The starting design is an antibody Fv directed at a DUF4873 domain-containing protein from Micromonosporaceae. All structures and binding outcomes here are computed predictions, and none comes from an experiment.

Target sequence: MTAYSGPATLVLPDGTEHQVILAARIEPGGAIRRWSGLCDADGQTLWDALNAATPAVLRLQDGREGRALFQADGSFSGSGPAPFE

Starting design: VH: DVQLQESGPSLVKPSQTLSLTCSVTGDSISRRIWSWIRKFPGNRLEYMGYVALWDLTGYNPSLKSRISITRDTSKNQYYLDLNSVTTEDTATYYCANLARSYWGQGTLVTVSA VL: DIVLTQSPATLSVTPGNSVSLSCRASQSVNSFLHWYQQKSHESPRLLIKYASTLVSGIPSRFSGSGSGTDFTLSINSVETEDFGMYFCQQDTSFPLTFGGGTKLEIK

The two are predicted to dock like this:
């Protein structure tokens, strides 16, 4: 699967969990498979994710998880393997 | 201030396609996930589906063969098309962004011969 | 689909009294249960997110509790502007689902 959209749980490094809808894609090209996307959540949640010391966790509905680094607008880049391939 | 406004016909005949537009002001639709939700007579709410970045979509399985949600970022609008309607599709239709709790005012669509 | 069952369907209350509205899920939704108010001719308004977190701008007489399958919305000292429909909604799994609603009306 090269793309995912649907419900997900955003888990912040402090352990708090937030329900979001996630849109994500494996970036084309390159020797290393990278993934990125958009996680639509309220502004305080995104600000907390941006300012966390470690990557946040995105947990898919089936339990698979990936780590991600966030921007305040909800865009993110994956840190490590994509959870949907 | 973000505002969502539904527009489209208030009356659709059975077997036709119900088509609605959501116009968004005060925010760019390109960075959000946008939903359609409907309320039937008797106050039952149904989540219909969403459109997201790269036009990725998710649809309620109850509607999967009939529903299409699309967007036009240049117009800051997104759309609902519901094919082959019946009188059971009579409802108030809302466009919404649930993460930010943005809702349109709703538009009543009646499906009647 | 996760079914959310709200009870009672209608709740008649004299202003000033307190009420509790129930929402039960057909399977665990953890704490991913949200409460909306909808008055006539208005769009839904989010009151409580994640079972118990009061949304900014919502009066403190509203509160929520529960986790898993059993959830409660409480309104202490109901005011006349509180009458209307109340819905619970889950976003643990797709499709997102709403409860059937509780109508709060003046006794």
């Amino acid at each position: 699967m090269t793309a995912y959209s649907g419900p997900a749980t955003l888990v912040l490094p402090d352990g708090t969990e937030h329900q979001v809808i996630l849109a994500a894609r494996i970036e084309p090209g390159g020797a290393i498979r990278r993934w990125s996307g958009l996680c639509d959540a309220d502004g305080q949640t995104l600000w907390d994710a941006l300012n966390a010391a470690t990557p946040a966790v995105l947990r898919l509905q089936d339990g698979r998880e990936g780590r991600a680094l966030f921007q305040a607008d909800g865009s993110f880049s994956g840190s490590g393997p994509a959870p949907f391939e | 201030d973000v505002q969502l406004q539904e527009s489209g016909p208030s009356l659709v005949k059975p077997s036709q396609t119900l088509s609605l537009t959501c116009s968004v002001t005060g925010d760019s639709i390109s960075r959000r996930i946008w939903s359609w939700i409907r309320k039937f007579p008797g106050n039952r709410l149904e989540y219909m589906g969403y459109v997201a970045l790269w036009d990725l979509t998710g649809y309620n399985p109850s509607l999967k063969s009939r529903i299409s949600i699309t967007r036009d970022t240049s117009k800051n609008q997104y759309y609902l098309d519901l094919n082959s309607v019946t009188t059971e599709d009579t409802a108030t239709y809302y466009c919404a962004n649930l993460a930010r709790s943005y809702w349109g005012q709703g538009t009543l669509v009646t499906v009647s011969a | 689909d996760i079914v959310l069952t709200q009870s009672p369907a209608t709740l008649s209350v004299t202003p000033g009294n307190s009420v509790s509205l129930s929402c039960r899920a057909s399977q665990s939704v953890n704490s991913f249960l949200h409460w909306y108010q909808q008055k006539s001719h208005e769009s839904p308004r989010l009151l409580i997110k994640y079972a118990s977190t009061l949304v900014s701008g919502i009066p403190s007489r509203f509160s929520g509790s529960g986790s898993g399958t059993d959830f409660t919305l409480s309104i202490n000292s109901v005011e006349t502007e509180d009458f209307g429909m109340y819905f619970c909604q889950q976003d643990t799994s797709f499709p997102l689902t709403f409860g059937g609603g509780t109508k709060l009306e003046i006794k």

Numbering runs sequentially along each chain. Antibody residues are marked heavy or light, and all others belong to the target.

The Fv lies across the target's strands and neighboring acidic loops. In CDR-H2, heavy Y50 hydrogen-bonds to S5 and the backbone of G6, while heavy L53, heavy W54 and heavy L56 cover the strands around A3, A23 to R25, G37 and L38. Heavy I33 rests on I21 and joins heavy R32, heavy N97 and heavy A99 around D40. Salt bridges link heavy R31 to D73 and light K49 to D42. Light F32, light Y50 and light D91 gather around Q19, and light F94 lies against P7. This design is the current lead until another improves on it.

The first design changes light F to Y at position 32 and light S to L at position 93. The pair is predicted to make the Fv a looser binder than the current lead. Light F32 rests on Q19 in the lead, while light S93 only grazes Q61. The mutant has no reliable pose, so contacts cannot tell us whether the added hydroxyl or the larger leucine is responsible. Neither is kept.

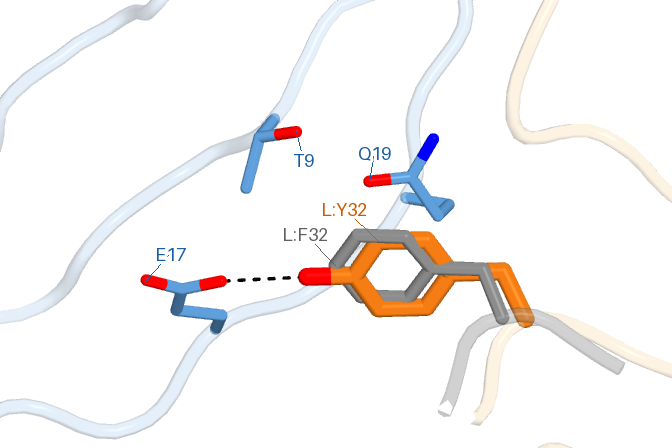
Light F to Y at position 32, with the old side chain in gray, the new one in orange and target T9, E17 and Q19 in blue. Dashes in these pictures mark polar contacts in a single prediction; the description keeps to bonds found in a majority of the models.

Next come heavy L to E at position 56, light D to S at position 91 and light F to W at position 94. Their predicted effect on binding is strongly unfavorable. The original residues contact the A3, S5 and A23 patch, Q19 and P7, respectively. Burying a glutamate against alanines could be costly, but with simultaneous mutations and no dependable pose, that remains a guess. The lead stands.

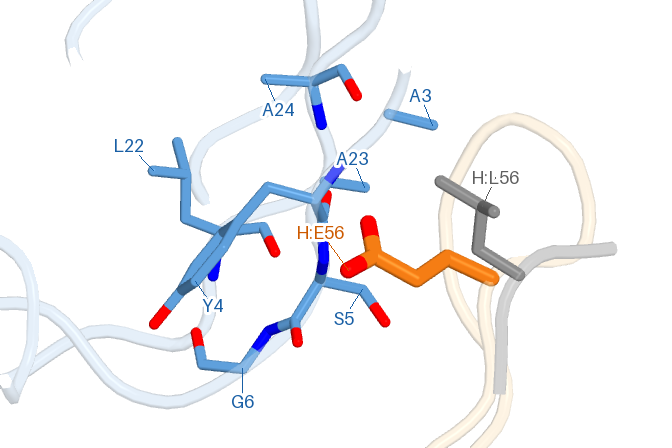
Heavy L to E at position 56, laid onto the earlier design's pose beside target A3, S5 and A23.

Carrying heavy L to I at position 53 and light T to Y at position 92, the Fv is predicted to bind more strongly than the current lead. Heavy I53 stays against L38 but gives up G37. Where light T92 only brushes Q19 and Q61, light Y92 makes backbone hydrogen bonds to both, although light Y50 loses its packing on Q19. A better-seated CDR-L3 may contribute, but neither mutation is tested alone. Both go forward.

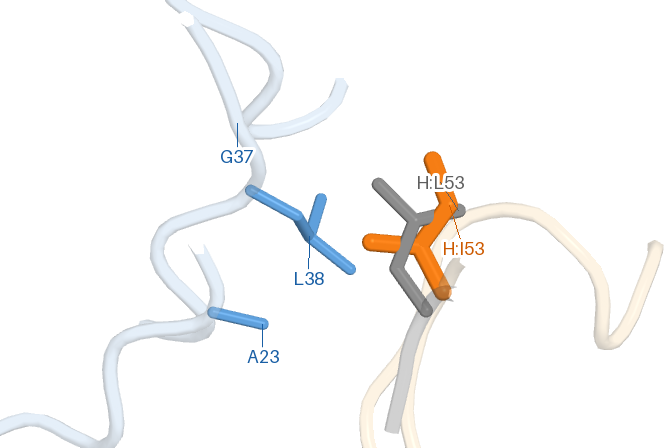
Heavy L to I at position 53, near target A23, G37 and L38.

With heavy I to T at position 33 and heavy I to V at position 53, predicted binding moves sharply downward. In the lead, heavy I33 contacts I21 and D40, with a backbone hydrogen bond to the latter, and heavy I53 meets L38. Both replacements are smaller and offer less nonpolar surface, a plausible cost opposite aliphatic residues. The new pose is too uncertain to confirm this, and both isoleucines stay.

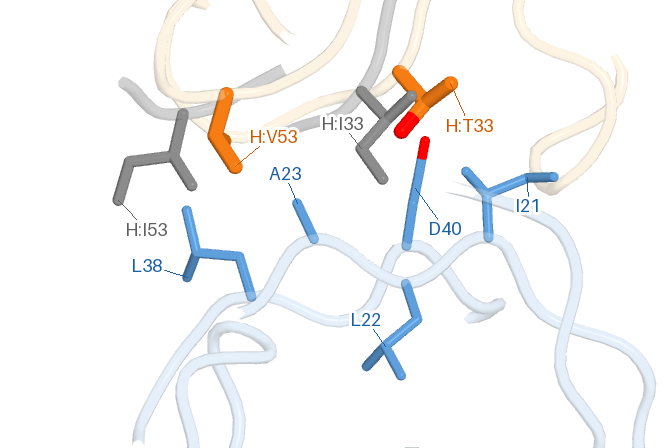
Heavy I to T at position 33 and I to V at position 53, with target I21, L38 and D40.

Changing light Y to K at position 92 and light L to Y at position 96 is expected to make a tighter binder than the current lead. Light L96 has no stable contact, whereas light Y96 reaches I21. Light K92 loses the backbone hydrogen bonds to Q19 and Q61, light Y50 settles back onto Q19, and heavy R100 stops packing against D42. The larger ring's reach to a hydrophobic residue may outweigh the losses. The pair enters the lead.

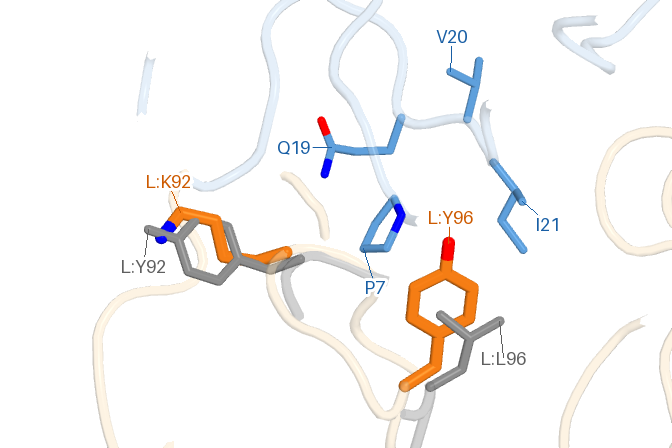
Light Y to K at position 92 and L to Y at position 96, with target P7, Q19 and I21.

For heavy I to L at position 53 with heavy T to R at position 57, the computed effect on binding is unfavorable. Either side chain at heavy position 53 lies against L38, and either at heavy position 57 scarcely meets S5. The contacts do not explain the decline, and the design is dropped.

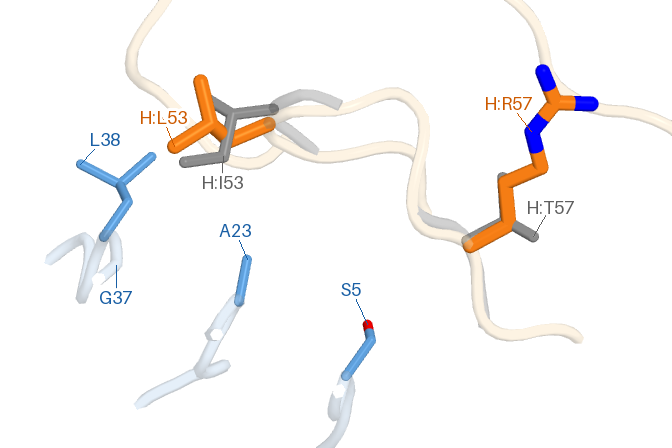
Heavy I to L at position 53 and T to R at position 57, with target S5, G37 and L38.

Carrying heavy Y to T at position 50 and heavy L to R at position 56, the Fv is modelled as a much weaker binder than the current lead. No trustworthy pose emerges. Threonine is probably too short to reproduce the tyrosine's hydrogen bonds to S5 and G6 and its packing on I21, while arginine brings charge to the leucine's site beside A3 and A23. The lead is unchanged.

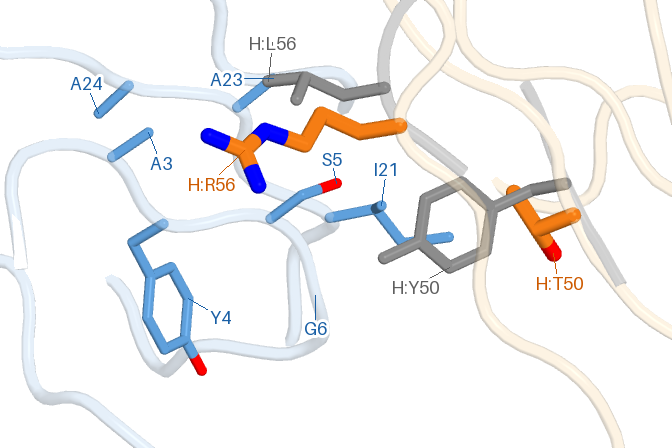
Heavy Y to T at position 50 and L to R at position 56, with target A3, S5, G6, I21 and A23.

Now take light F to T at position 32 and light D to E at position 91. Predicted binding falls steeply. Light F32 spans E17 and Q19 in the lead, but threonine retains only Q19. Light E91 loses the backbone hydrogen bond and close contact with Q19, and light Y50 loses its packing there too. The fit around this glutamine seems to depend on shape, since it loosens even with charge preserved. Both mutations are discarded.

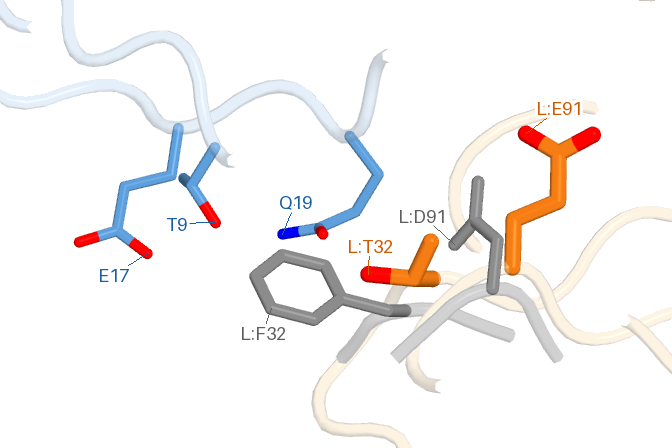
Light F to T at position 32 and D to E at position 91, with target T9, E17 and Q19.

Heavy W to F at position 54 and heavy A to V at position 99 are predicted to make a far looser binder than the current lead. The smaller ring still meets A24, R25 and G37, and valine adds D42 to the alanine's contacts with D40 and A41. Heavy T57 and light K92 gain backbone hydrogen bonds, but light Y50 loses its hold on Q19. Reduced aromatic coverage or crowding at the acidic loop might explain the result. The design is set aside despite its new contacts.

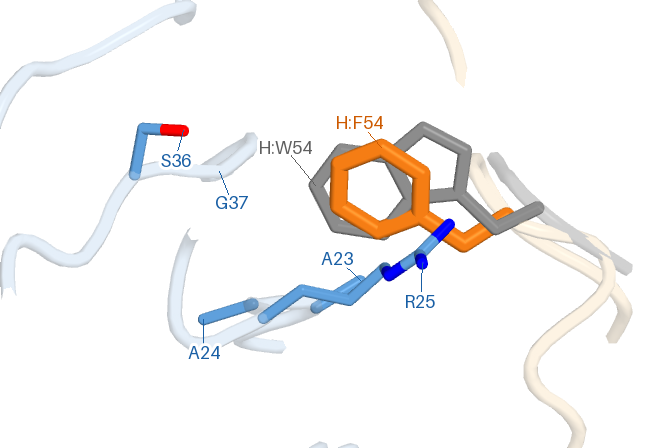
Heavy W to F at position 54, against target A24, R25 and G37.

The next design pairs heavy R to S at position 32 with heavy N to K at position 97. Its modelled effect on binding is strongly unfavorable. The arginine's packing and the asparagine's hydrogen bond at D40 disappear, as does the backbone bond from heavy I33. New contacts from heavy R100 to D42 and light K92 to Q19 apparently cannot compensate. Lysine may look a natural partner for aspartate, yet here it hardly engages D40. The lead stays.

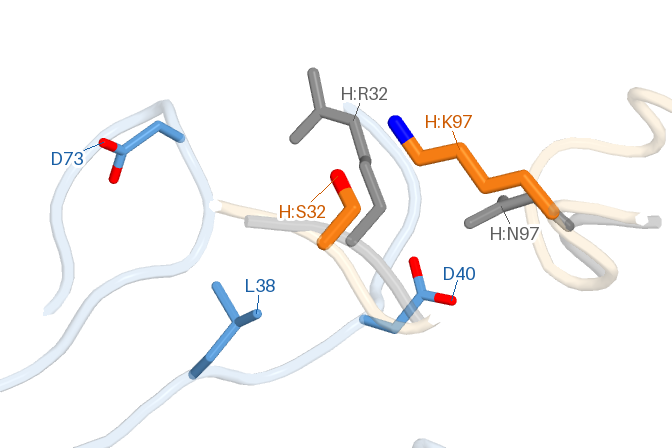
Heavy R to S at position 32 and N to K at position 97, with target L38, D40 and D73.

Carrying only light F to W at position 94, the Fv is predicted to be a stronger binder than the current lead. Tryptophan keeps the contact with P7, and light Y96 now joins it there, although heavy Y50 stops packing against S5. Proline rings sit well on aromatic faces, and the broader indole probably covers this one better. The mutation is kept. Its earlier appearance in a much poorer triple mutant shows how companions can mask a useful change.

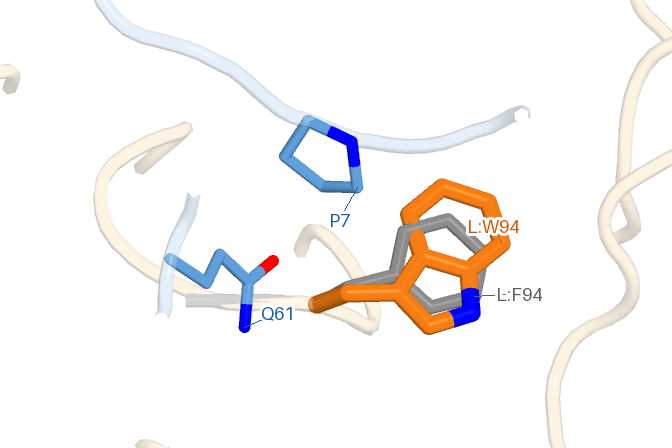
Light F to W at position 94, beside target P7 and Q61.

With light K to H at position 92, predicted binding moves in neither direction to speak of. Lysine skims Q19, and histidine skims Q19 and Q61, suggesting that neither side chain contributes much. Heavy R32 gains a hydrogen bond to the backbone of D73 without evident benefit. The lead keeps light K92.

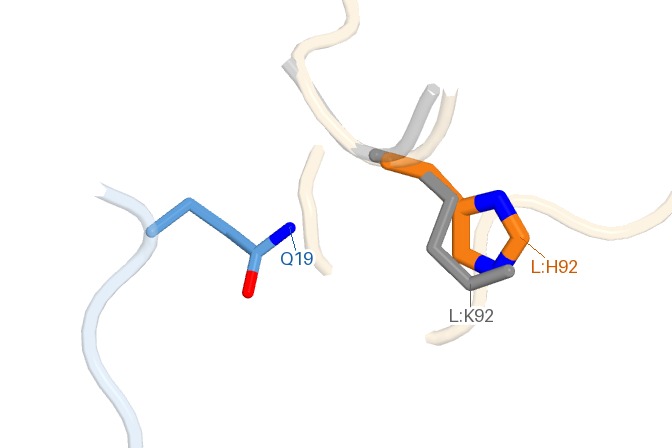
Light K to H at position 92, near target Q19.

Heavy R to S at position 100 is expected to make the Fv neither tighter nor looser than the current lead. The arginine's hydrogen bond to the backbone of A41 gives way to glancing contact with A41 and D42. That bond may barely repay the cost of ordering a long, flexible side chain. With no gain from serine, arginine remains.

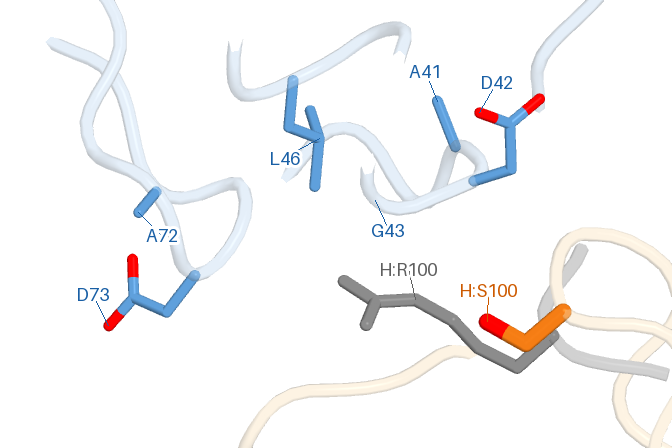
Heavy R to S at position 100, near target A41, D42 and D73.

For heavy A to S at position 99 with light W to F at position 94, the predicted effect on binding is unfavorable. Serine meets D40 and A41 just as alanine does. Phenylalanine still touches P7, but light Y96 no longer does. Undoing the helpful tryptophan could account for the decline, so the serine's own effect is unclear. Neither is adopted.

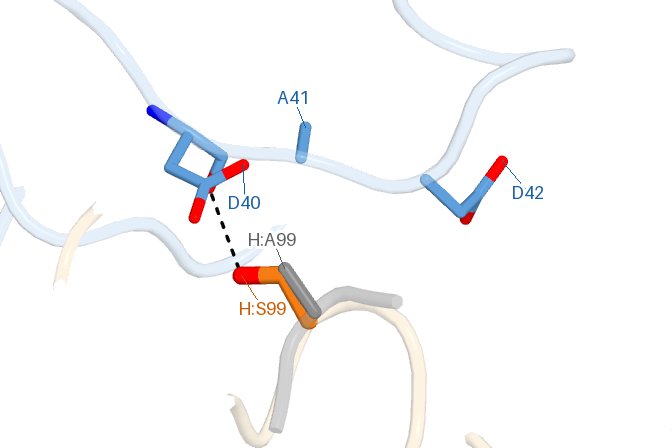
Heavy A to S at position 99, beside target D40, A41 and D42.

Heavy A to S at position 99 appears again, now with light D to S at position 91. Computed binding heads sharply downward. Heavy S99 keeps the alanine's packing and adds a hydrogen bond to D40, while light S91 preserves the backbone bond and packing at Q19, so the contacts offer no explanation. The milder loss in the previous design casts suspicion on replacing light D91, without proving it. The lead holds.

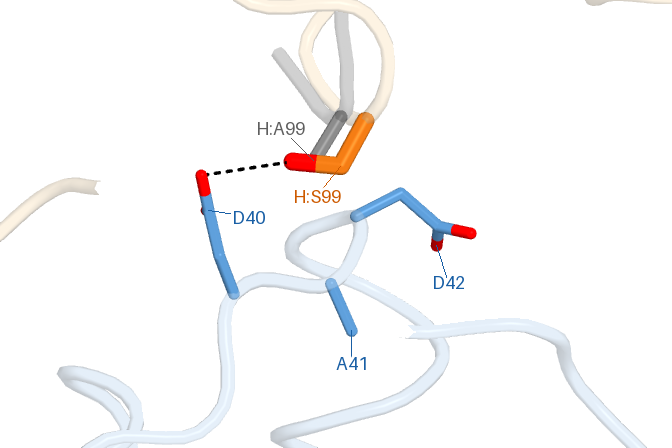
Heavy A to S at position 99, with target loop residues D40, A41 and D42.

Carrying heavy Y to P at position 50, heavy W to Y at position 54 and light F to V at position 32, the Fv is predicted to bind far more weakly than the current lead. The mutations remove the ring serving S5, G6 and I21, shrink the one over A24, R25 and G37, and remove the one at E17 and Q19. Proline might also distort the backbone. Without a credible pose these possible causes stay unresolved, and none of the mutations is retained.

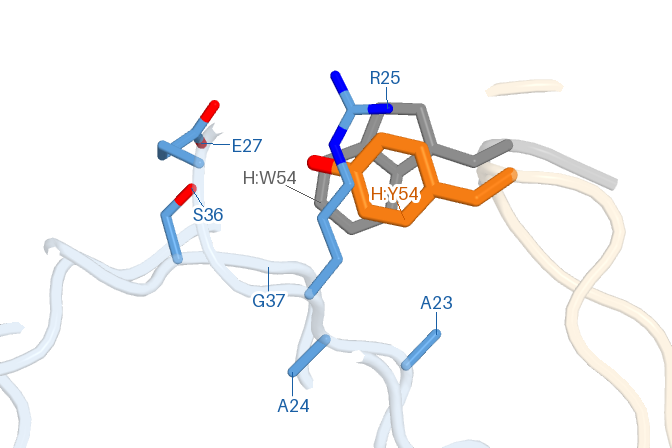
Heavy W to Y at position 54, near target A24, R25 and G37.

Heavy S to N at position 30, heavy R to K at position 31 and heavy T to A at position 57 are predicted to make a tighter binder than the current lead. Heavy N30 brushes L38, where serine has no lasting contact. Heavy K31 preserves the salt bridge to D73, and heavy position 57 stays on the fringe of S5. Meanwhile, heavy R32 gains a hydrogen bond to the backbone of D73 and heavy Y50 packs against S5 again. The benefit may come indirectly, through better-placed neighbors. All three go forward.

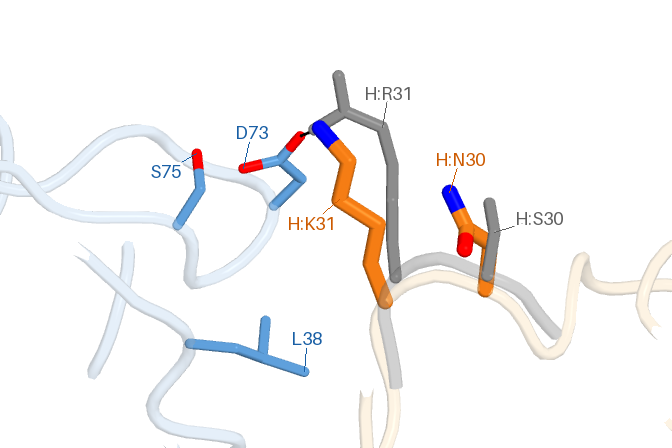
Heavy R to K at position 31 and S to N at position 30, with target L38, D73 and S75.

For heavy R to K at position 32, the computed effect on binding is about neutral. Lysine keeps the packing against D40 but loses the hydrogen bond to the backbone of D73. A long, positively charged side chain appears sufficient here, and the lead retains arginine.

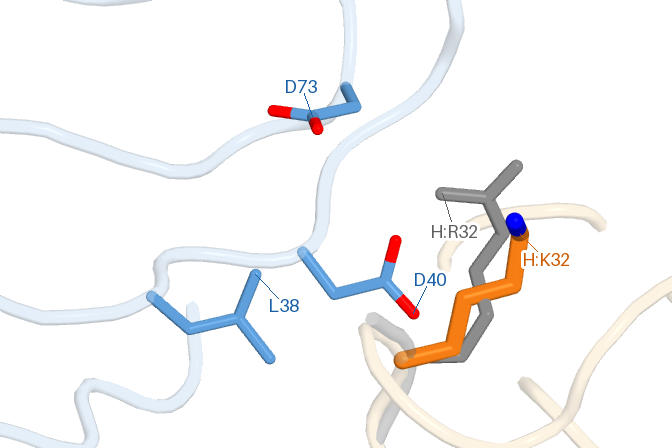
Heavy R to K at position 32, with target L38, D40 and D73.

The best design overall is therefore the current lead, predicted to bind far better than the start and with a confidently modelled interface. Its heavy chain carries S to N at position 30, R to K at position 31, L to I at position 53 and T to A at position 57. Its light chain carries T to K at position 92, F to W at position 94 and L to Y at position 96.

Final design: VH: DVQLQESGPSLVKPSQTLSLTCSVTGDSINKRIWSWIRKFPGNRLEYMGYVAIWDLAGYNPSLKSRISITRDTSKNQYYLDLNSVTTEDTATYYCANLARSYWGQGTLVTVSA VL: DIVLTQSPATLSVTPGNSVSLSCRASQSVNSFLHWYQQKSHESPRLLIKYASTLVSGIPSRFSGSGSGTDFTLSINSVETEDFGMYFCQQDKSWPYTFGGGTKLEIK

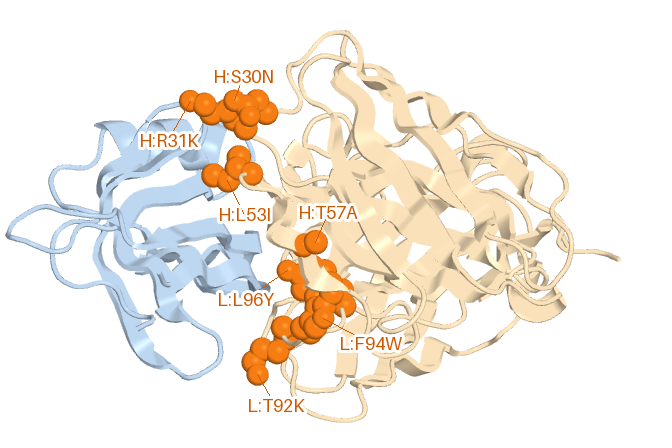
The whole final complex, with the target in pale blue, the binder in pale orange and side chains that differ from the start as orange spheres.

Over this target's strands, the predictions favor aromatic and aliphatic side chains. The clearest case is light W94 on P7, the only improvement shown by a single mutation. Combined mutations support light Y96 across P7 and I21, heavy I33 on I21, heavy Y50 at S5 and G6, heavy I53 on L38, heavy W54 over A24, R25 and G37, and heavy L56 beside A3 and A23. Around Q19, they favor preserving the arrangement of light F32, light Y50 and light D91.

At the acidic loops, the favored designs have lysine or arginine at heavy positions 31 and 32, facing D73 and D40, along with the hydrogen-bonding heavy N97 and the small heavy A99. Light K49 pairs with D42, though no mutation tests it. There is some freedom nearby, with histidine tolerated at light position 92 and serine at heavy position 100.

The predictions argue against shrinking the central hydrophobic side chains, placing either charge at heavy position 56, replacing light F32 or light D91, and enlarging heavy positions 97 or 99. These cautions all come from designs with several mutations, so they mark risky positions without establishing the cost of any single change.